# Mutating a minibinder against an NYN domain-containing protein

The target was an NYN domain-containing protein from a Trueperaceae bacterium.

Target sequence: MRENLQSTRVNLQELMRQLSNGRRLVRCYYFNAPLTDDYDEDLRDGQHRFFESLRRIPYVTVRLGRLHRRHDGSLVEKGIDVAIAVEALSLAHRDAYDCCLLVSGDGDYVELVEAIKRHGQHVECAMFKNQSAGVLLEHADVFRPLDELDWTKILF

Starting binder sequence: MNEELEEFLEDLADAIQTLSGIYRSKAKSMSEEERKEYLEEILEMLGRYLKLLLEDLLSPDPEARERRERRRARRRRRRRRRRRRRR

Folding the sequences together gives this model.
Amino acid sequence: MRENLQSTRVNLQELMRQLSNGRRLVRCYYFNAPLTDDYDEDLRDGQHRFFESLRRIPYVTVRLGRLHRRHDGSLVEKGIDVAIAVEALSLAHRDAYDCCLLVSGDGDYVELVEAIKRHGQHVECAMFKNQSAGVLLEHADVFRPLDELDWTKILF
Amino acid sequence: MNEELEEFLEDLADAIQTLSGIYRSKAKSMSEEERKEYLEEILEMLGRYLKLLLEDLLSPDPEARERRERRRARRRRRRRRRRRRRR
Repeated sequence: MRENLQSTRVNLQELMRQLSNGRRLVRCYYFNAPLTDDYDEDLRDGQHRFFESLRRIPYVTVRLGRLHRRHDGSLVEKGIDVAIAVEALSLAHRDAYDCCLLVSGDGDYVELVEAIKRHGQHVECAMFKNQSAGVLLEHADVFRPLDELDWTKILF
Repeated sequence: MNEELEEFLEDLADAIQTLSGIYRSKAKSMSEEERKEYLEEILEMLGRYLKLLLEDLLSPDPEARERRERRRARRRRRRRRRRRRRR
């Protein structure tokens, strides 16, 4: 099962428990990018402590990319989408999982979902109902609405 | 080997198609310089995946052979389920 979340107050272990729905979790991959040096030191330290707390959770692997500054000054992650895709396909090739749970509302993953299915795995996609990636839902085996989770247990 | 080669080629084609789709979606908001850098990163990752596929295909290890056989069986089961649903 895979998740890609960005939040400083999310209990990832509880999120994984609710999304697993009684199934055995093999591995959760958390993809994010560390804040750059131009951010406030307290914020960066808080993020680092959060990443370290995630690494202590059993079966969680943290994959960090890099933020890239666009011409307009805004920050975007670079390469995380590709890393997710290559990790998912590599693990499918090794027969390391039966079901991929992709926590993302990004429609960019339609071809990944189809490729994972061709490898013989099942794919579930978790997102909020109002996200614009409706095409992704047409390709996944199961849609898992994040709106239906108990967020009182997941948010700190 | 012929079946294994076909599987290898299909897996490679899947990866190219997947990464091409990601590129096309993300590149819309990129400058030409950013697109070049992004494409280079994608090709590097594709190369790593290709190496994985080749090492598995060419491995004489009995464990690797068993993995390839299990993978084929899983794919056959998935295809049969998809055909039954469409009928």

All structures and binding changes described here are computational predictions, not experimental observations.

## L19F + R70V + R78W + R81M

This mutant underperformed the parent, the starting design, in silico. On the binder's first helix, Phe19 added contact with target Ala85. On the third, Val70 gave up a salt bridge to target Asp95, and Met81 made no lasting contact. Trp78 hydrogen-bonded to the backbone of target Lys117 but lost arginine's salt bridge to Asp141 and hydrogen bond to His122. Losing charge pairs may have outweighed the new contacts, although no mutation was tested alone.

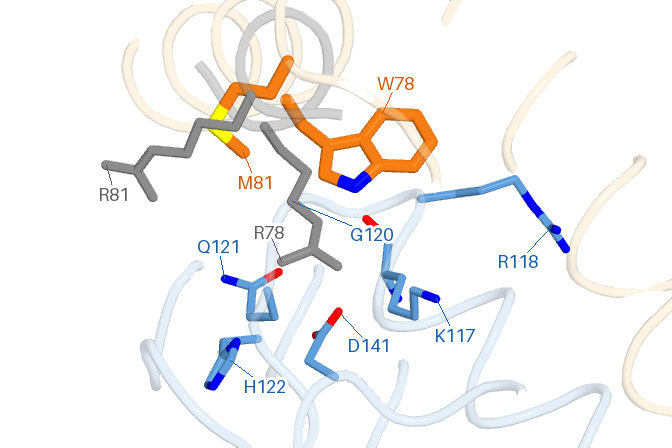
R78W and R81M near target Lys117, His122 and Asp141, with old side chains in gray, new ones in orange and target residues in blue. In every panel, a dashed line is a polar contact in that particular model; the text goes by what most predictions agree on, which may be fewer bonds.

## E3P

In silico, E3P performed on a par with the parent and was not kept. Neither residue held a contact with the target, and proline is often tolerated near the start of a helix.

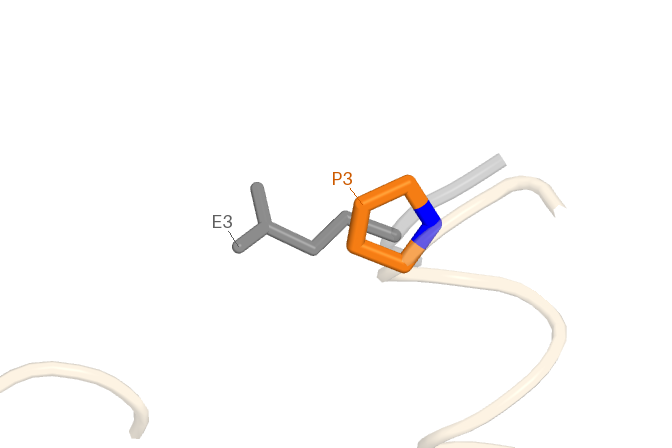
E3P, with no target residue close enough to be drawn.

## D14Q + M45V + R67Y + R71H

The combination underperformed severely in silico and gave no reliable binding pose. In the parent, binder Asp14 formed a salt bridge with target Arg118, Met45 lay against target Val82, Ala83 and Val86, and Arg71 hydrogen-bonded to the backbone of target His93. Binder Arg67 only grazed the target. Neutralizing Asp14 or shortening Met45 or Arg71 could each have contributed.

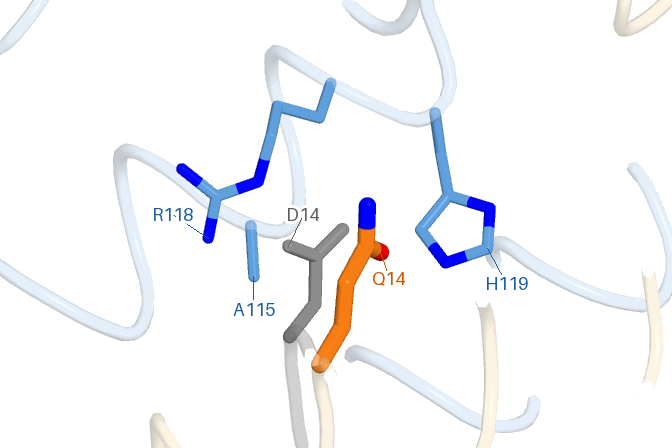
D14Q beside target Ala115, Arg118 and His119.

## S25N + K26Y + M45F + R75T

These mutations left the binder underperforming by a wide margin in silico, with its placement uncertain. Binder Lys26 had paired with target Asp81, Asp106 and Asp108, while Ser25 hydrogen-bonded to Asp108. Tyrosine cannot supply the positive charge that suits such an acidic cluster. However, binder Met45's packing and Arg75's hydrogen bonds to target His119 were also at stake, so the cause remained unresolved.

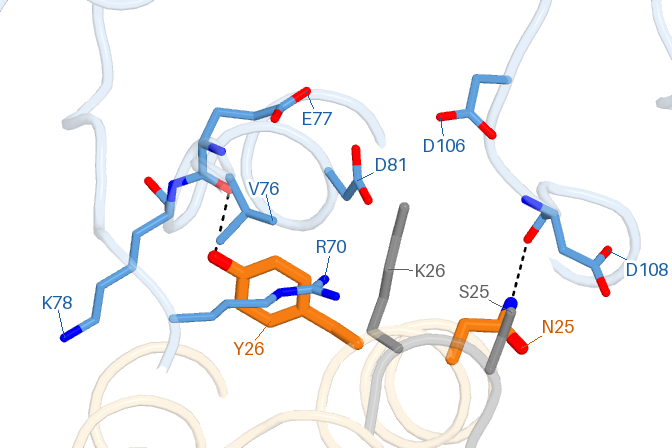
K26Y and S25N near target Asp81, Asp106 and Asp108.

## I42V + L53F + R67M + R71K

The mutant greatly underperformed the parent in silico. No dependable complex emerged to show why. Previously, binder Ile42 had touched target Val82, while Leu53 and Arg71 both rested against target His93. Changing side-chain size and shape on two sides of that histidine may have spoiled the fit.

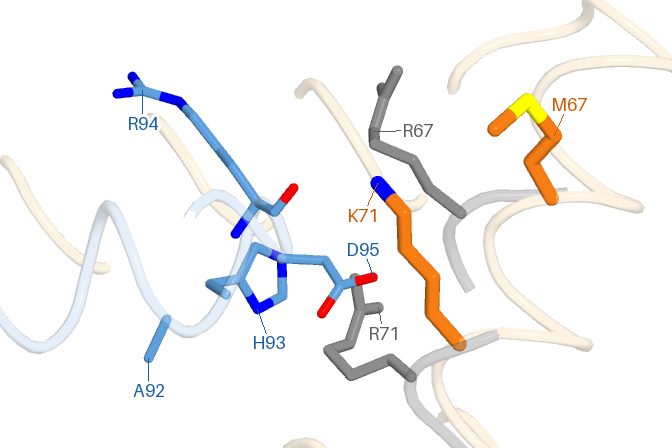
R71K and R67M near target His93, Arg94 and Asp95, with the mutant superimposed on the parent's pose.

## L19P + I22P + K26R + R74Q

In silico, this set underperformed badly and yielded no trustworthy pose. Binder Leu19 had contacted target Val82 and Val86, and Ile22 had contacted target Asp81. Proline lacks the backbone hydrogen that helical bonding requires, so two within the first helix probably distorted it. The effects of K26R, which preserved charge, and R74Q, which removed it, could not be separated from theirs.

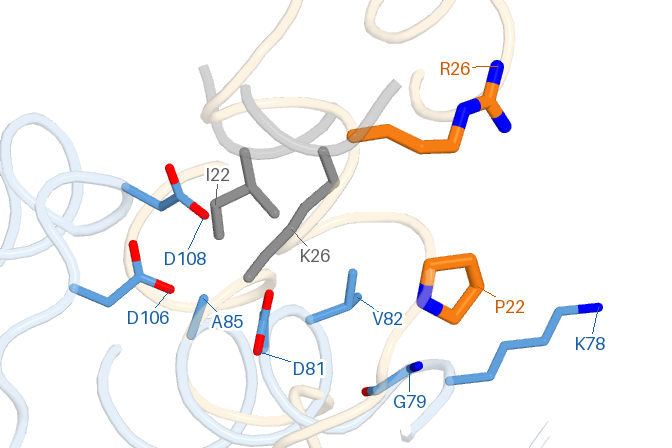
K26R and I22P near target Asp81, Asp106 and Asp108, with the mutant superimposed on the parent's pose.

## E41Q + M45I + R74H + R75S

This mutant underperformed in silico. On the binder's second helix, Gln41 remained as marginal to the interface as glutamate, and Ile45 lost contact with target Ala83. On the third, His74 gave up salt bridges to target Asp95 and Asp98, while Ser75 exchanged hydrogen bonds with target His119 for one to the Lys117 backbone. Binder Arg71 also released target His93, suggesting that the helix had shifted.

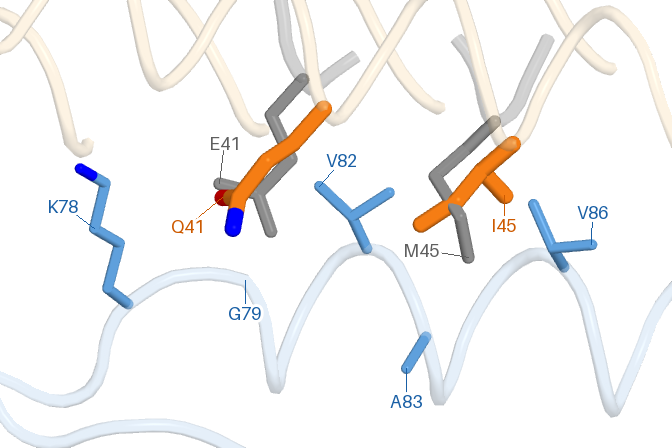
M45I and E41Q near target Gly79, Val82, Ala83 and Val86.

## R75S

On its own, R75S also underperformed the parent in silico. Binder Arg75 had lain against target His119 and hydrogen-bonded to both its side chain and its backbone. Serine bonded instead to the backbone of target Arg118, apparently a poor substitute for arginine's reach and contact surface. This loss may explain part of the preceding result.

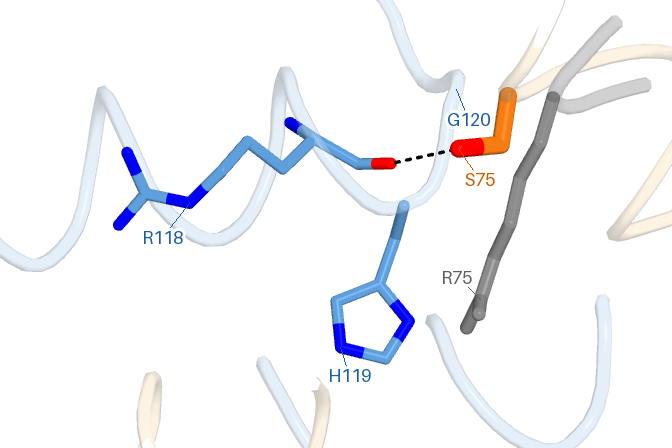
R75S beside target Arg118, His119 and Gly120.

## R74S

R74S roughly matched the parent in silico and was not adopted. Binder Arg74's salt bridges to target Asp95 and Asp98 disappeared, but serine hydrogen-bonded to Asp95, and binder Arg78, one helical turn away, took over both charge pairs. A neighboring arginine thus seemed able to cover for the loss.

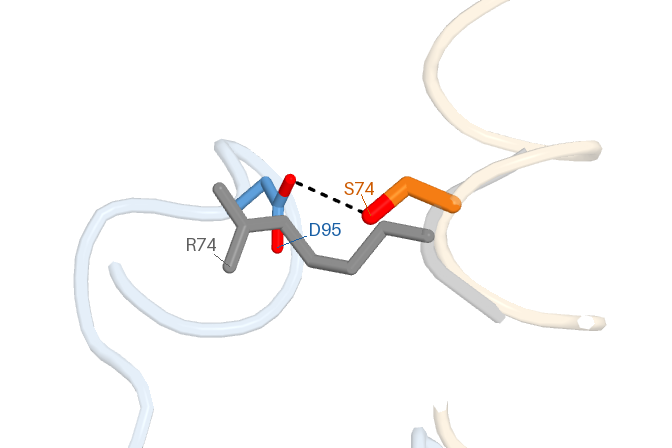
R74S beside target Asp95, with the parent superimposed on the mutant's pose.

## E41D

The aspartate mutant neither outperformed nor underperformed in silico, so the parent stayed. Binder Glu41 had only brushed target Lys78 and Gly79, whereas Asp41 formed a salt bridge with target Arg66. Exposed salt bridges often gain little, because both charges already interact well with water.

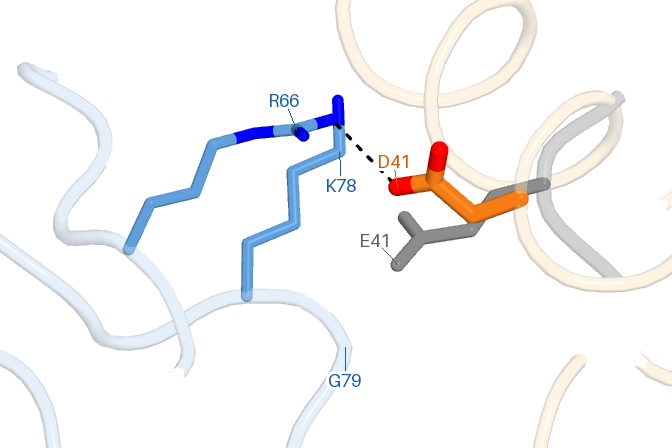
E41D near target Arg66, Lys78 and Gly79.

## E41Y

E41Y outperformed the parent in silico and became the new parent. Where glutamate had made only glancing contact, binder Tyr41 settled against target Arg66, Gly79 and Val82. Its ring probably helped by covering nonpolar surface around Val82, extending a patch already engaged by binder Tyr38, Ile42 and Met45. The gain came even though Met45 lost contact with target Ala83.

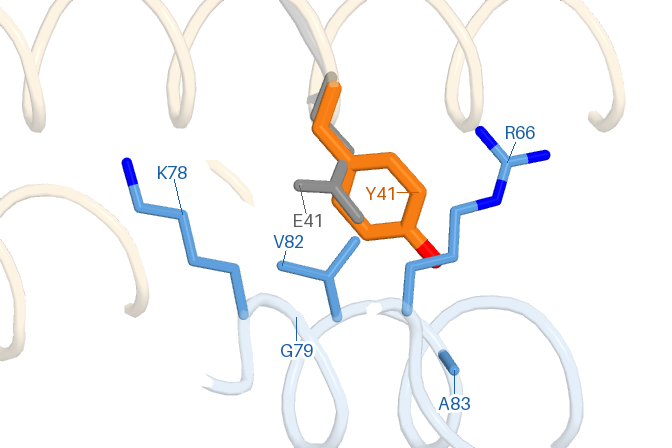
E41Y beside target Arg66, Gly79 and Val82.

## L52N + R71F + R75W + R85A

Built on E41Y, this mutant underperformed sharply in silico. Binder Leu52 had nestled against target Ser90, His93 and Arg94, but polar Asn52 scarcely reached Arg94. Phe71 left target His93 for Asp95, and Trp75 left His119 for Lys117 and Gly120. Position 85 made no persistent contact either way. Loosening the hold on both target histidines was a plausible cause.

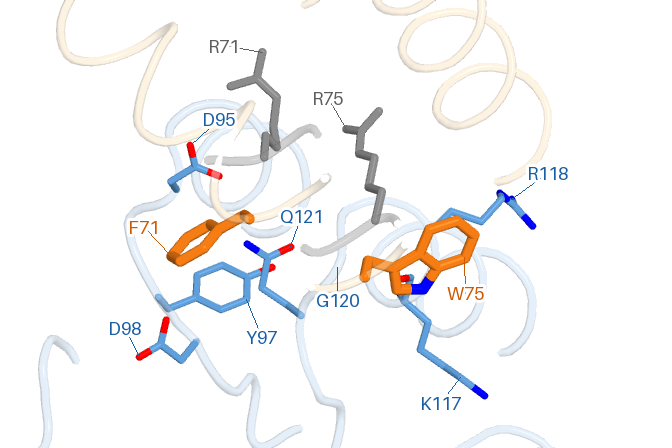
R75W and R71F near target Asp95, Lys117 and Gly120, with the parent superimposed on the mutant's pose.

## G21S + I22L + R82N + R84Y

Together, these mutations outperformed the E41Y parent in silico, and all were carried forward. Binder Ile22 had contacted only target Asp81, whereas Leu22 also reached Val82, Asp108 and Tyr109. Binder Ser21 added contact with target Glu111, and replacing glycine may have steadied the helix. Binder positions 82 and 84 had no stable target contacts before or after. Closer packing along the first helix was the likeliest explanation, though no mutation was isolated.

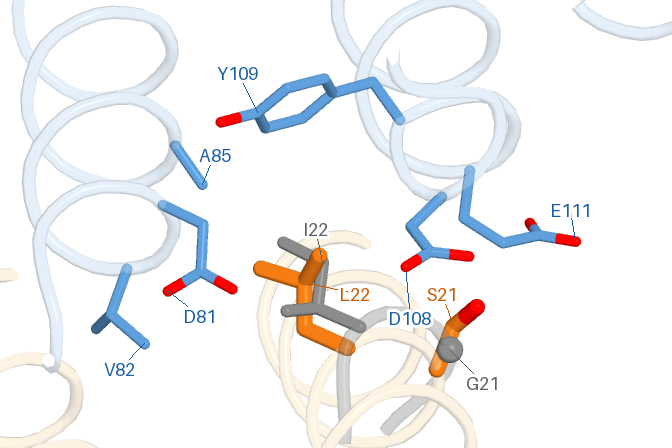
I22L and G21S near target Asp81, Val82, Asp108, Tyr109 and Glu111.

## L52F

L52F performed about as well as the new parent in silico and was not retained. Binder Phe52 touched the same target residues as leucine: Ser90, His93 and Arg94. The site appeared to accept a larger nonpolar side chain without rewarding it.

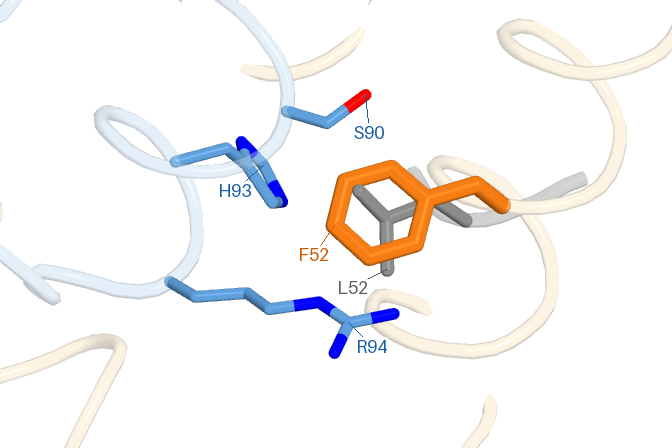
L52F against target Ser90, His93 and Arg94.

## A13S

Performance in silico was essentially unchanged by A13S, and alanine stayed. Neither side chain at this position in the binder's first helix engaged the target.

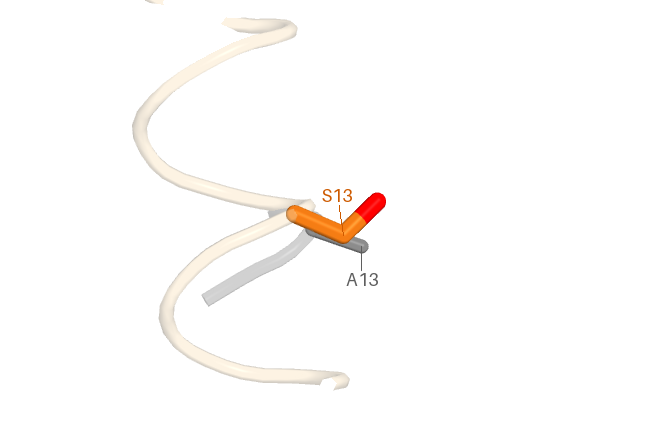
A13S, with no target residue near enough to be shown.

## K51Q

The K51Q mutant was level with the parent in silico and was set aside. Binder Lys51, in the second helix, had no sustained target contact, and glutamine added none.

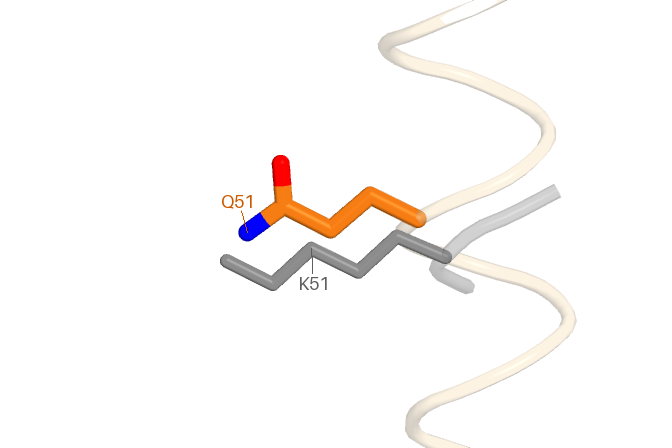
K51Q, with no target residue within drawing range.

## The resulting design

The best design carried G21S + I22L + E41Y + R82N + R84Y. It far outperformed the starting binder in silico, and its interface was predicted with confidence.

Final binder sequence: MNEELEEFLEDLADAIQTLSSLYRSKAKSMSEEERKEYLEYILEMLGRYLKLLLEDLLSPDPEARERRERRRARRRRRRRRNRYRRR

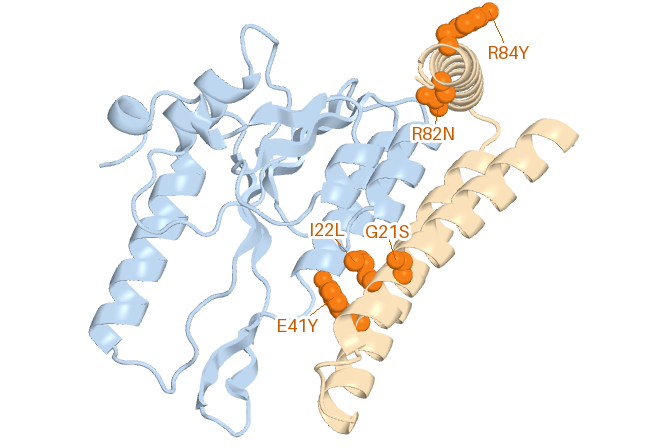
The final complex, with the target in pale blue, the binder in pale orange and side chains differing from the start as orange spheres.

## What the predictions favor for this target

The predictions favored nonpolar packing around target Val82 and Val86, supplied by binder Leu19, Leu22, Tyr38, Tyr41, Ile42 and Met45. An aromatic side chain at position 41 gave the clearest individual gain. Further along, binder Tyr49 covered target Leu89 and Ser90, and position 52 accepted leucine or phenylalanine beside target His93.

Polar contacts framed this packing. Binder Lys26 offered positive charge to target Asp81, Asp106 and Asp108, binder Asp14 paired with target Arg118, and binder Asp56 and Arg71 hydrogen-bonded to target His93. These residues appear worth preserving, although none was tested singly. The evidence was more direct for binder Arg75, whose long hydrogen-bonding side chain suited target His119, while Arg74 was replaceable by serine with Arg78 nearby.

The predictions argued against shortening Arg75 and, less conclusively, against prolines within the first helix, a small polar residue at position 52, or stripping several contacting arginines at once. Single mutations away from the interface offered no predicted benefit.